# A nanobody against a DUF3168 domain-containing protein

The binder covers two helical stretches and the adjoining loops of a DUF3168 domain-containing protein from Actinomycetes, a surface that mixes charged and nonpolar side chains. All structures and outcomes here are computed predictions, plausible but not verified by measurement.

Target sequence: MADVDIESELVAHLKPVLDELGAAGVGPEMRPDSPLPFIQVTALPATQELQSWDGRLSLDRLDADVDVYAAKKVTARDVGQAVRARLAVPLASRAATISRRPALTPRPDRNENVRRYGAAVSFLARS

Starting nanobody, numbered sequentially along the chain: EVQLVESGGGLVQAGGSLRLSCAASGFTSNVLATGWYRQAPGKQRVVVASIYRDDSIYYANSVKGRFTISRDNAKNTVYLQMNSLKPEDTAVYYCARLELIRGVLLPSWGQGTQVTVSS

Structure prediction before any mutation:
């Protein structure tokens, strides 16, 4: 498995979205008292490996969920669009490359007072 | 292109009030948020209040209950009503508007207005 902490890398990468939008936070844990809007980043357990045919390049696929929580749907959607736009920018550390960044779409949440948009983002990292 | 002009700053005694205005010129069609930020001498610029397209509002804890953000769409203007001012509120206040156009996040900033609260 690649030795990159994709959760921490992605949290740092998305922080400028918060600075520009005045959003309350980004991090791995959404709590009931988290201020909104909030961007949650969660590393997913699945990892896939790719190897070049000559064996000189070995890549792990890392996945993370990115979820935007907001009080109302339009804000969740708009912040989600800003998050996706930010994912077009390469990670500063260059420890992993974003390989798939689908649009964020509505996800159900058991808390009726929040709206949630999310997607799984994929990365390639050398292993 | 959007130009933002802040007004309403000045010198006020502690406990007093000021109302800041942020008037925008030009057409904007996909505004995600408009916000007020402040920068005290020697400190980082921090968010004070934001208003989103659907009227969702965020306040920094230090100003909750004292400051009110509002918007007048007919005038393309966002306001910050500042009550019960404290010397700690002394800063340059900036208005910022964020648009998402064709997948590019485009911030616009005003030049800032000085607020000074004397004891």
């Amino acid at each position: 498995m690649a030795d990159v902490d994709i959760e921490s890398e992605l949290v740092a990468h998305l922080k400028p979205v918060l600075d520009e939008l005045g959003a309350a936070g980004v991090g791995p844990e959404m709590r009931p008292d988290s201020p909104l809007p909030f961007i949650q980043v969660t590393a997913l357990p699945a990892t896939q490996e790719l190897q070049s045919w000559d064996g000189r390049l070995s890549l792990d696929r890392l996945d993370a969920d990115v979820d935007v929580y907001a009080a109302k749907k339009v804000t969740a959607r708009d912040v989600g669009q800003a998050v996706r736009a930010r994912l077009a920018v390469p990670l500063a550390s260059r420890a992993a490359t974003i390989s798939r960044r689908p649009a964020l779409t509505p996800r159900p949440d058991r808390n009726e007072n929040v709206r949630r948009y999310g997607a799984a983002v994929s990365f390639l990292a050398r292993s | 292109e959007v130009q933002l002009v802040e007004s309403g700053g000045g010198l006020v005694q502690a406990g007093g009030s000021l109302r800041l205005s942020c008037a925008a010129s030009g057409f904007t069609s996909n505004v995600l948020a408009t916000g007020w930020y402040r920068q005290a001498p020697g400190k980082q610029r921090v968010v004070v209040a934001s208003i989103y397209r659907d009227d969702s509002i965020y306040y920094a804890n230090s100003v909750k209950g004292r400051f009110t953000i509002s918007r007048d769409n007919a005038k393309n203007t966002v306001y910050l009503q500042m009550n019960s001012l404290k010397p700690e509120d002394t800063a340059v206040y900036y208005c910022a508007r964020l648009e998402l156009i064709r997948g590019v996040l485009l911030p616009s900033w005003g030049q800032g207005t000085q607020v000074t609260v004397s004891s």

At the start, the binder's CDR2 reaches target K72, V74, T75 and D78 on one side, and L21, A24 and P37 on the other. CDR1 rests on target D78, CDR3 on target E20, L21 and Q81, and the framework touches target E20 and G22. Each trial edits the current lead, initially this starting nanobody.

## CDR2 and the edge of CDR3

In trial 1, A33V, S50T and D54F together leave predicted binding about unchanged, and are not kept. Binder V33 and T50 settle against target L21, with T50 hydrogen bonding to its backbone. Meanwhile, F54 gives up the aspartate's hydrogen bonds to target T75, and binder L105 leaves target E20. Gains and losses may cancel.

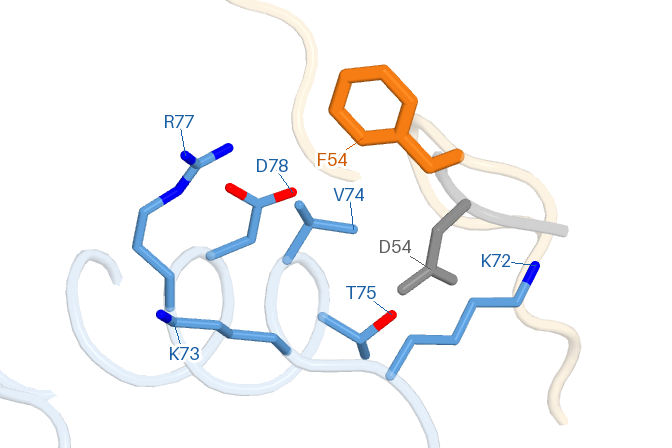
D54F beside target K72, V74, T75 and D78, with the old side chain gray, the new one orange and target residues blue. In every panel, a dashed line is a polar contact in that particular model; the text follows the consensus of the predictions, so the two can differ.

Trial 2 compares R102D with the current lead: about equivalent in predicted binding. Neither side chain makes a lasting target contact from this CDR3 position, which probably explains why reversing the charge matters so little. R102 stays.

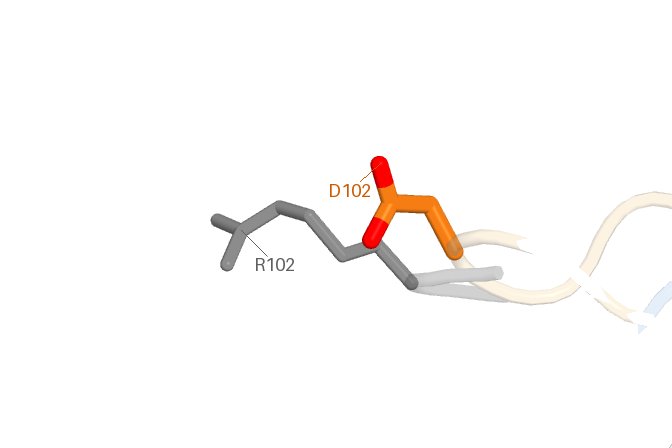
R102D, with no target residue near enough to draw.

In trial 3, Y52N yields a far looser predicted binder. The tyrosine lies against target P37 and T75 and hydrogen bonds to the backbone of target L21. The variant cannot be placed reliably, perhaps because a small polar amide cannot cover the surface that the ring does.

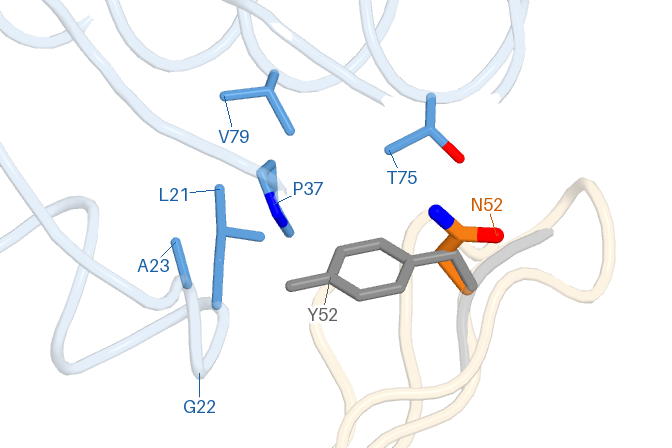
Y52N, overlaid on the earlier pose, near target L21, P37 and T75.

Trial 4 makes D54E, and predicted binding moves sharply downward. Binder D54 hydrogen bonds to both the side chain and backbone of target T75, near the start of a helix, while its own backbone bonds to target K72. Glutamate keeps the charge but gives no dependable binding geometry. Its extra methylene may push the carboxylate past these partners.

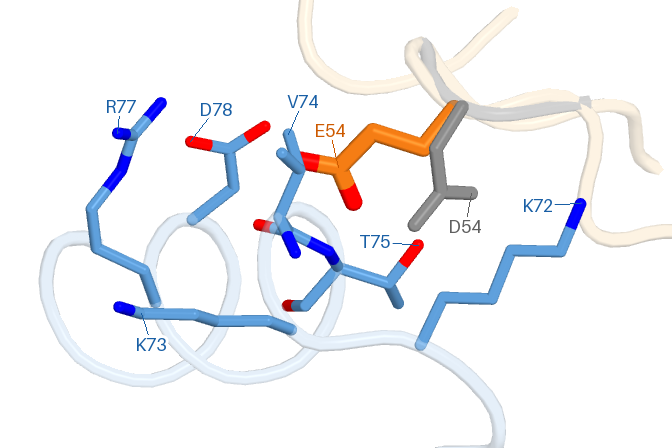
D54E, overlaid on the earlier pose, near target K72, V74 and T75.

## Around target D78 and L21

In trial 5, R53K probably weakens predicted binding. Like arginine, lysine forms a salt bridge with target D78 and sits near the like charge of target R77. It also adds contact with target V74, so the contacts do not explain a decline.

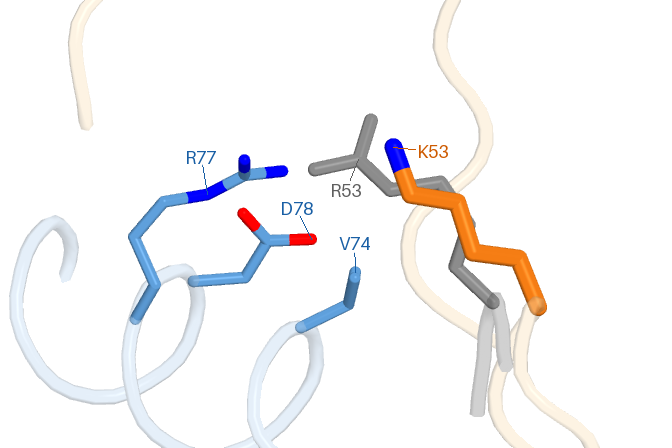
R53K beside target V74, R77 and D78.

Trial 6 sets L32R against the current lead: far weaker in predicted binding. The CDR1 leucine rests against target D78. Arginine could in principle pair with that acid, but the model finds no convincing complex. A long, charged side chain may be hard to accommodate here.

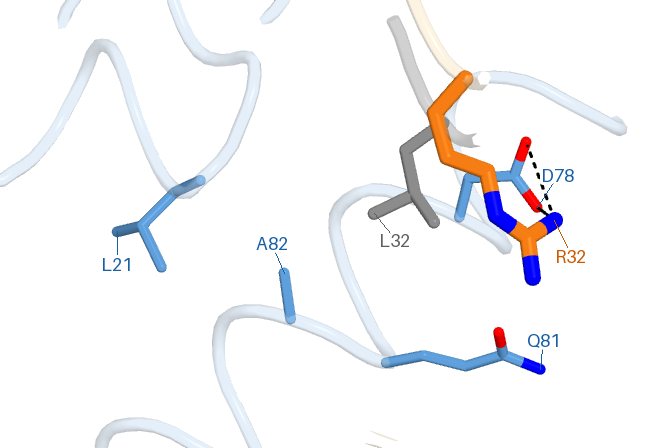
L32R near target L21, D78, Q81 and A82.

In trial 7, L98I yields a tighter predicted binder, which becomes the current lead. Leucine presses on target E20 and L21, whereas isoleucine only grazes them. Elsewhere, binder Y58 gains contact with target P35, and binder L105 with target V17. The changed shape in CDR3 may let other parts of the binder seat better.

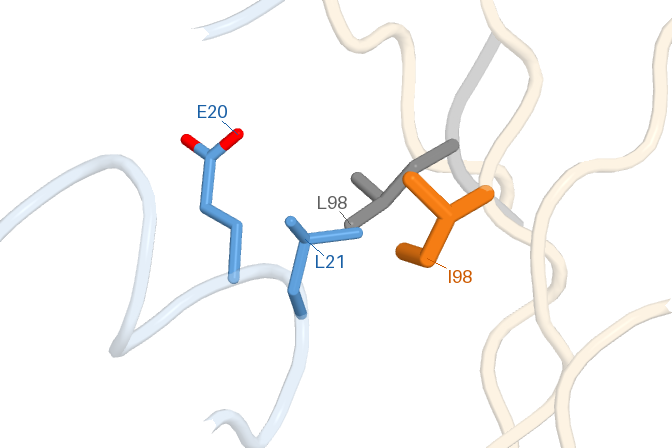
L98I beside target E20 and L21.

Trial 8 makes L32K, and predicted binding moves downward. In the current lead, the leucine touches target L21 and D78. Lysine forms a salt bridge with D78 but loses L21, while binder Y58 and L100 part from target P35 and D78, respectively. Taken with L32R, this suggests that nonpolar fit matters more here than charge pairing.

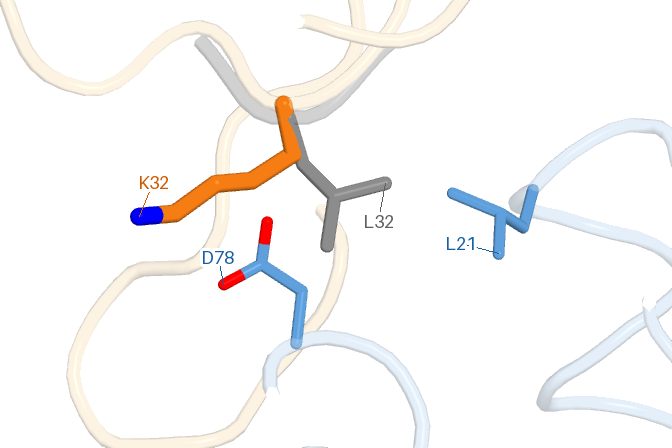
L32K beside target L21 and D78.

## CDR2 and the target loops

In trial 9, D54T weakens predicted binding. Threonine keeps a hydrogen bond to the side chain of target T75, but the bonds to the T75 backbone and to target K72 disappear, as does contact with target V74. A hydroxyl appears to replace only part of what the carboxylate does.

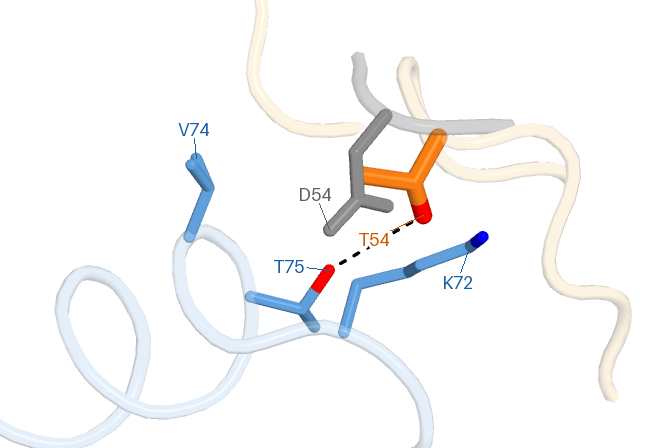
D54T beside target K72, V74 and T75.

Trial 10 compares Y52Q with the current lead: far weaker in predicted binding. Glutamine is longer than the asparagine tried earlier, yet its placement is also uncertain. Both results suggest that a flexible amide is a poor substitute for a ring against target P37 and T75.

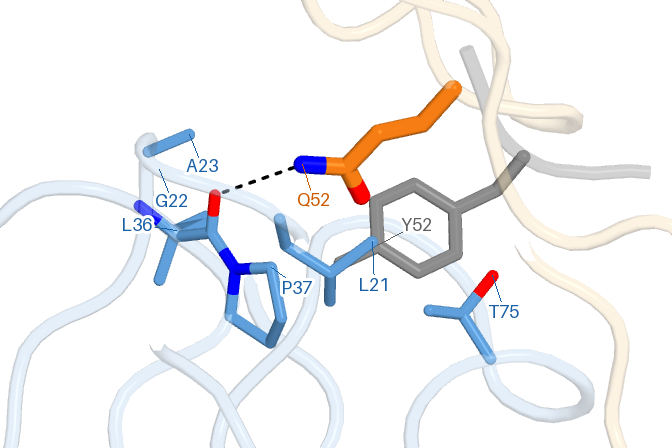
Y52Q near target L21, G22, P37 and T75.

In trial 11, D55Y, Y58R and V104L together yield a looser predicted binder. Binder Y58 spans target G22, A23, A24 and P35, of which arginine keeps only A24. Binder positions 55 and 104 lose their marginal contacts, and framework Y37 loses its hydrogen bond to target E20. New contacts with target D19 and G22 apparently do not compensate. Losing the ring at 58 is a plausible cause, but it is not tested alone.

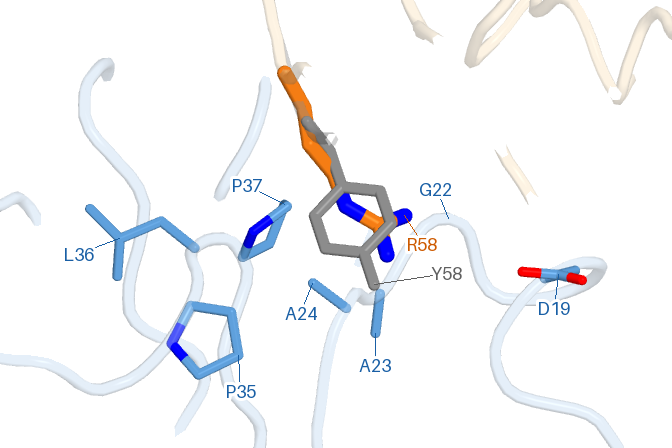
Y58R near target G22, A23, A24 and P35.

## CDR3, CDR1 and CDR2 around target L21

Trial 12 combines S50I, Y52V and L105Y, and predicted binding moves steeply downward. In the current lead, binder S50 skims target L21 and G22, and binder L105 nestles among target V17, E20, L21 and A82. The variant enlarges both, removes the ring at 52 and has no reliable placement. Crowding, ring loss or both could be responsible.

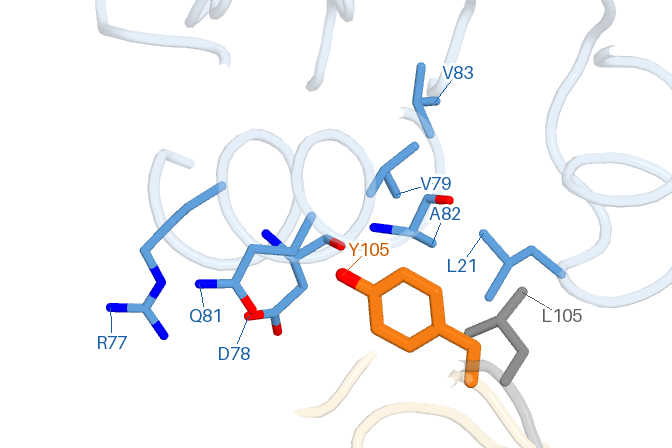
L105Y, overlaid on the earlier pose, near target L21, D78, Q81 and A82.

In trial 13, L32I strengthens predicted binding and is carried forward alongside L98I. Isoleucine touches target L21 and D78, just as leucine does. Binder I98 gains contact with target L21, and binder L100 with target A82. Moving the branch while staying nonpolar may help CDR3 settle against the helices.

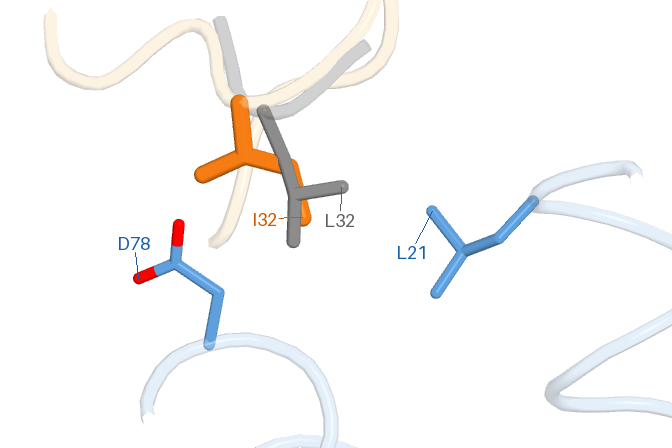
L32I beside target L21 and D78.

Trial 14 sets S50T, D54N and L105F against the current lead: far weaker in predicted binding. Before the edits, binder S50 hydrogen bonds to the backbone of target L21, D54 holds target T75, and L105 contacts target E20, L21 and A82. No trustworthy complex emerges afterward. Removing the charge at 54 or adding bulk at 105 could hurt, but the three edits cannot be separated.

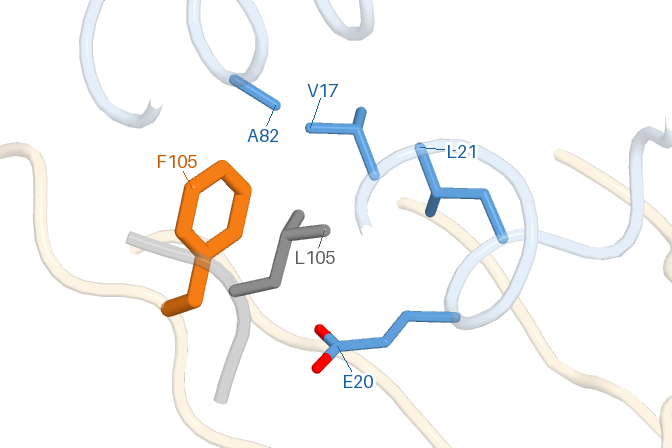
L105F, overlaid on the earlier pose, near target V17, E20, L21 and A82.

In trial 15, Y52F yields a tighter predicted binder and joins the current lead. Phenylalanine keeps the contacts with target P37 and T75 but loses the hydrogen bond to target L21. Binder Y37 and S50 each gain a hydrogen bond to the backbone of target G22. The ring thus seems to be the important part, and dropping the hydroxyl may let nearby groups approach the loop.

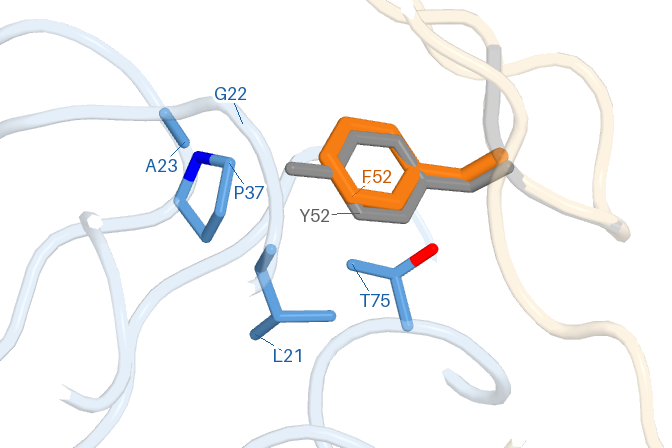
Y52F near target L21, G22, P37 and T75.

## CDR3 at target D19 and E20

Trial 16 combines A33V, I98S and P107F, and predicted binding moves upward, so all three are kept. Serine hydrogen bonds to the backbone of target E20, a residue that isoleucine only brushes. F107 lies against target D19 and E20, where proline has no steady contact, and V33 touches the target only lightly.

The binder also shifts. Its Y37 trades target G22 for D19, its F52 picks up target G22, and its I32 leaves target L21. The new CDR3 contacts may explain the gain, but no single edit can be credited.

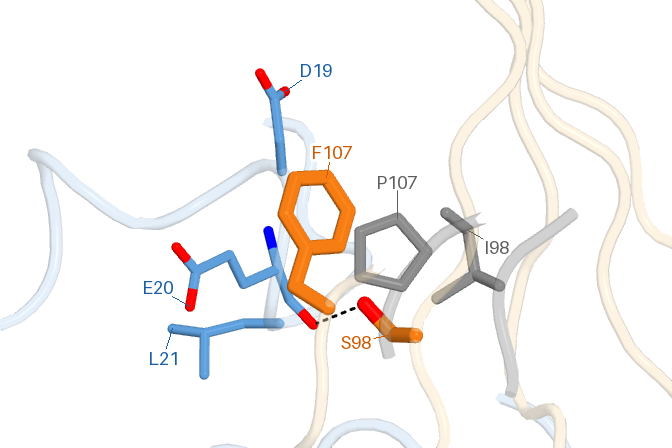
I98S and P107F beside target D19, E20 and L21.

In trial 17, F107H leaves predicted binding essentially unchanged, so F107 stays. Histidine keeps contact with target E20 but not D19. Either ring seems to serve, suggesting that the D19 contact from this position adds little.

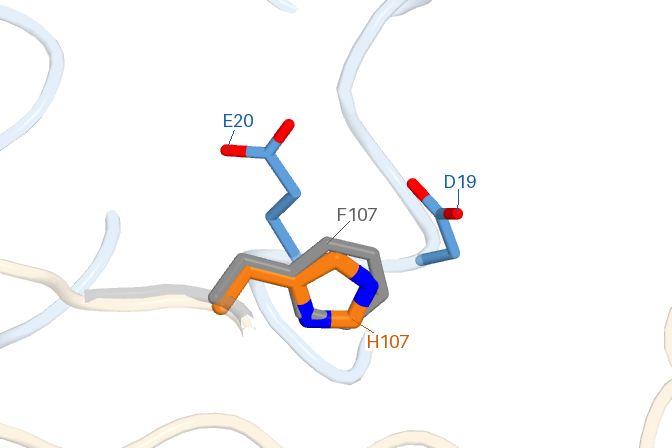
F107H beside target D19 and E20.

## CDR2 at target T75

Trial 18 compares D54S with the current lead: far weaker in predicted binding. Serine keeps the hydrogen bonds to target K72 and the T75 side chain, but no longer rests against T75 or bonds to its backbone. Binder F52 and R53 also lose target G22 and V74, respectively, although binder I32 and V33 gain target L21. As with threonine, a hydroxyl seems unable to reproduce the aspartate's hold on the start of the helix.

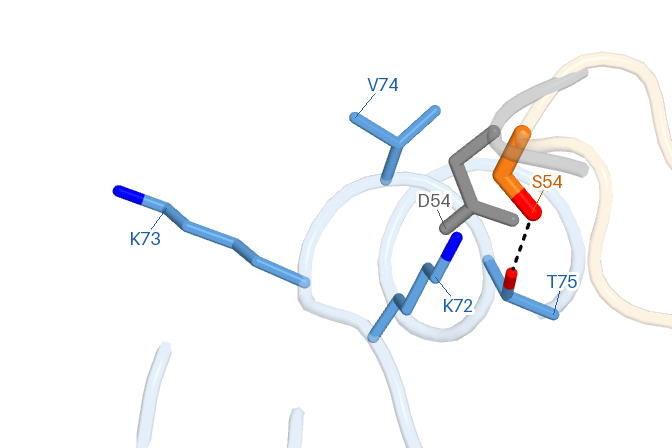
D54S beside target K72, K73, V74 and T75.

## The whole interface

The best design is the one from trial 16, which is predicted to bind far better than the starting nanobody. It differs from the start by L32I, A33V, Y52F, L98S (by way of isoleucine) and P107F.

Final sequence: EVQLVESGGGLVQAGGSLRLSCAASGFTSNVIVTGWYRQAPGKQRVVVASIFRDDSIYYANSVKGRFTISRDNAKNTVYLQMNSLKPEDTAVYYCARSELIRGVLLFSWGQGTQVTVSS

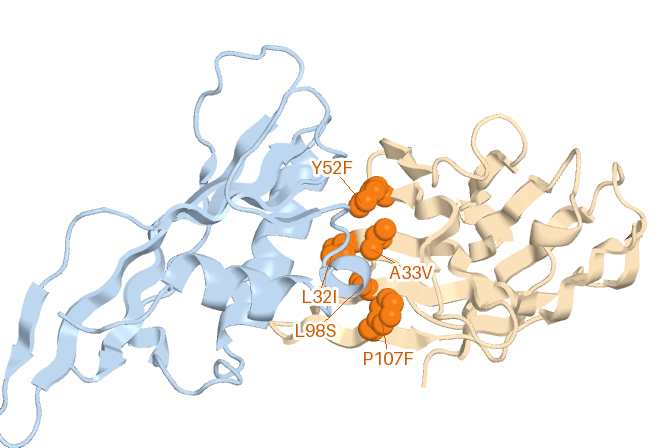
The final complex, with the target pale blue, the binder pale orange and side chains that differ from the start as orange spheres.

In CDR2, the predictions favor an aromatic ring at binder position 52, preferably phenylalanine, against target P37 and T75. They favor aspartate at 54, bonded to both the side chain and backbone of target T75. Every lone substitution there does worse, and phenylalanine breaks even only alongside other edits. Arginine at 53 is probably preferable to lysine for pairing with target D78.

In CDR1, they favor a branched nonpolar residue at 32, with isoleucine ahead of leucine. In CDR3, they favor serine at 98 and a ring at 107 facing target E20, a combination tested only together with binder V33. Binder Y37, Y58, L100 and L105 complete the modelled interface, though the case for keeping Y58 and L105 rests on combined edits, and the other two are never varied.

The predictions argue against amides at 52, positive charge at 32, and lengthening D54 or exchanging its carboxylate for a hydroxyl. Although the site carries several acids, it appears to reward close fit and well-placed hydrogen bonds more than added positive charge.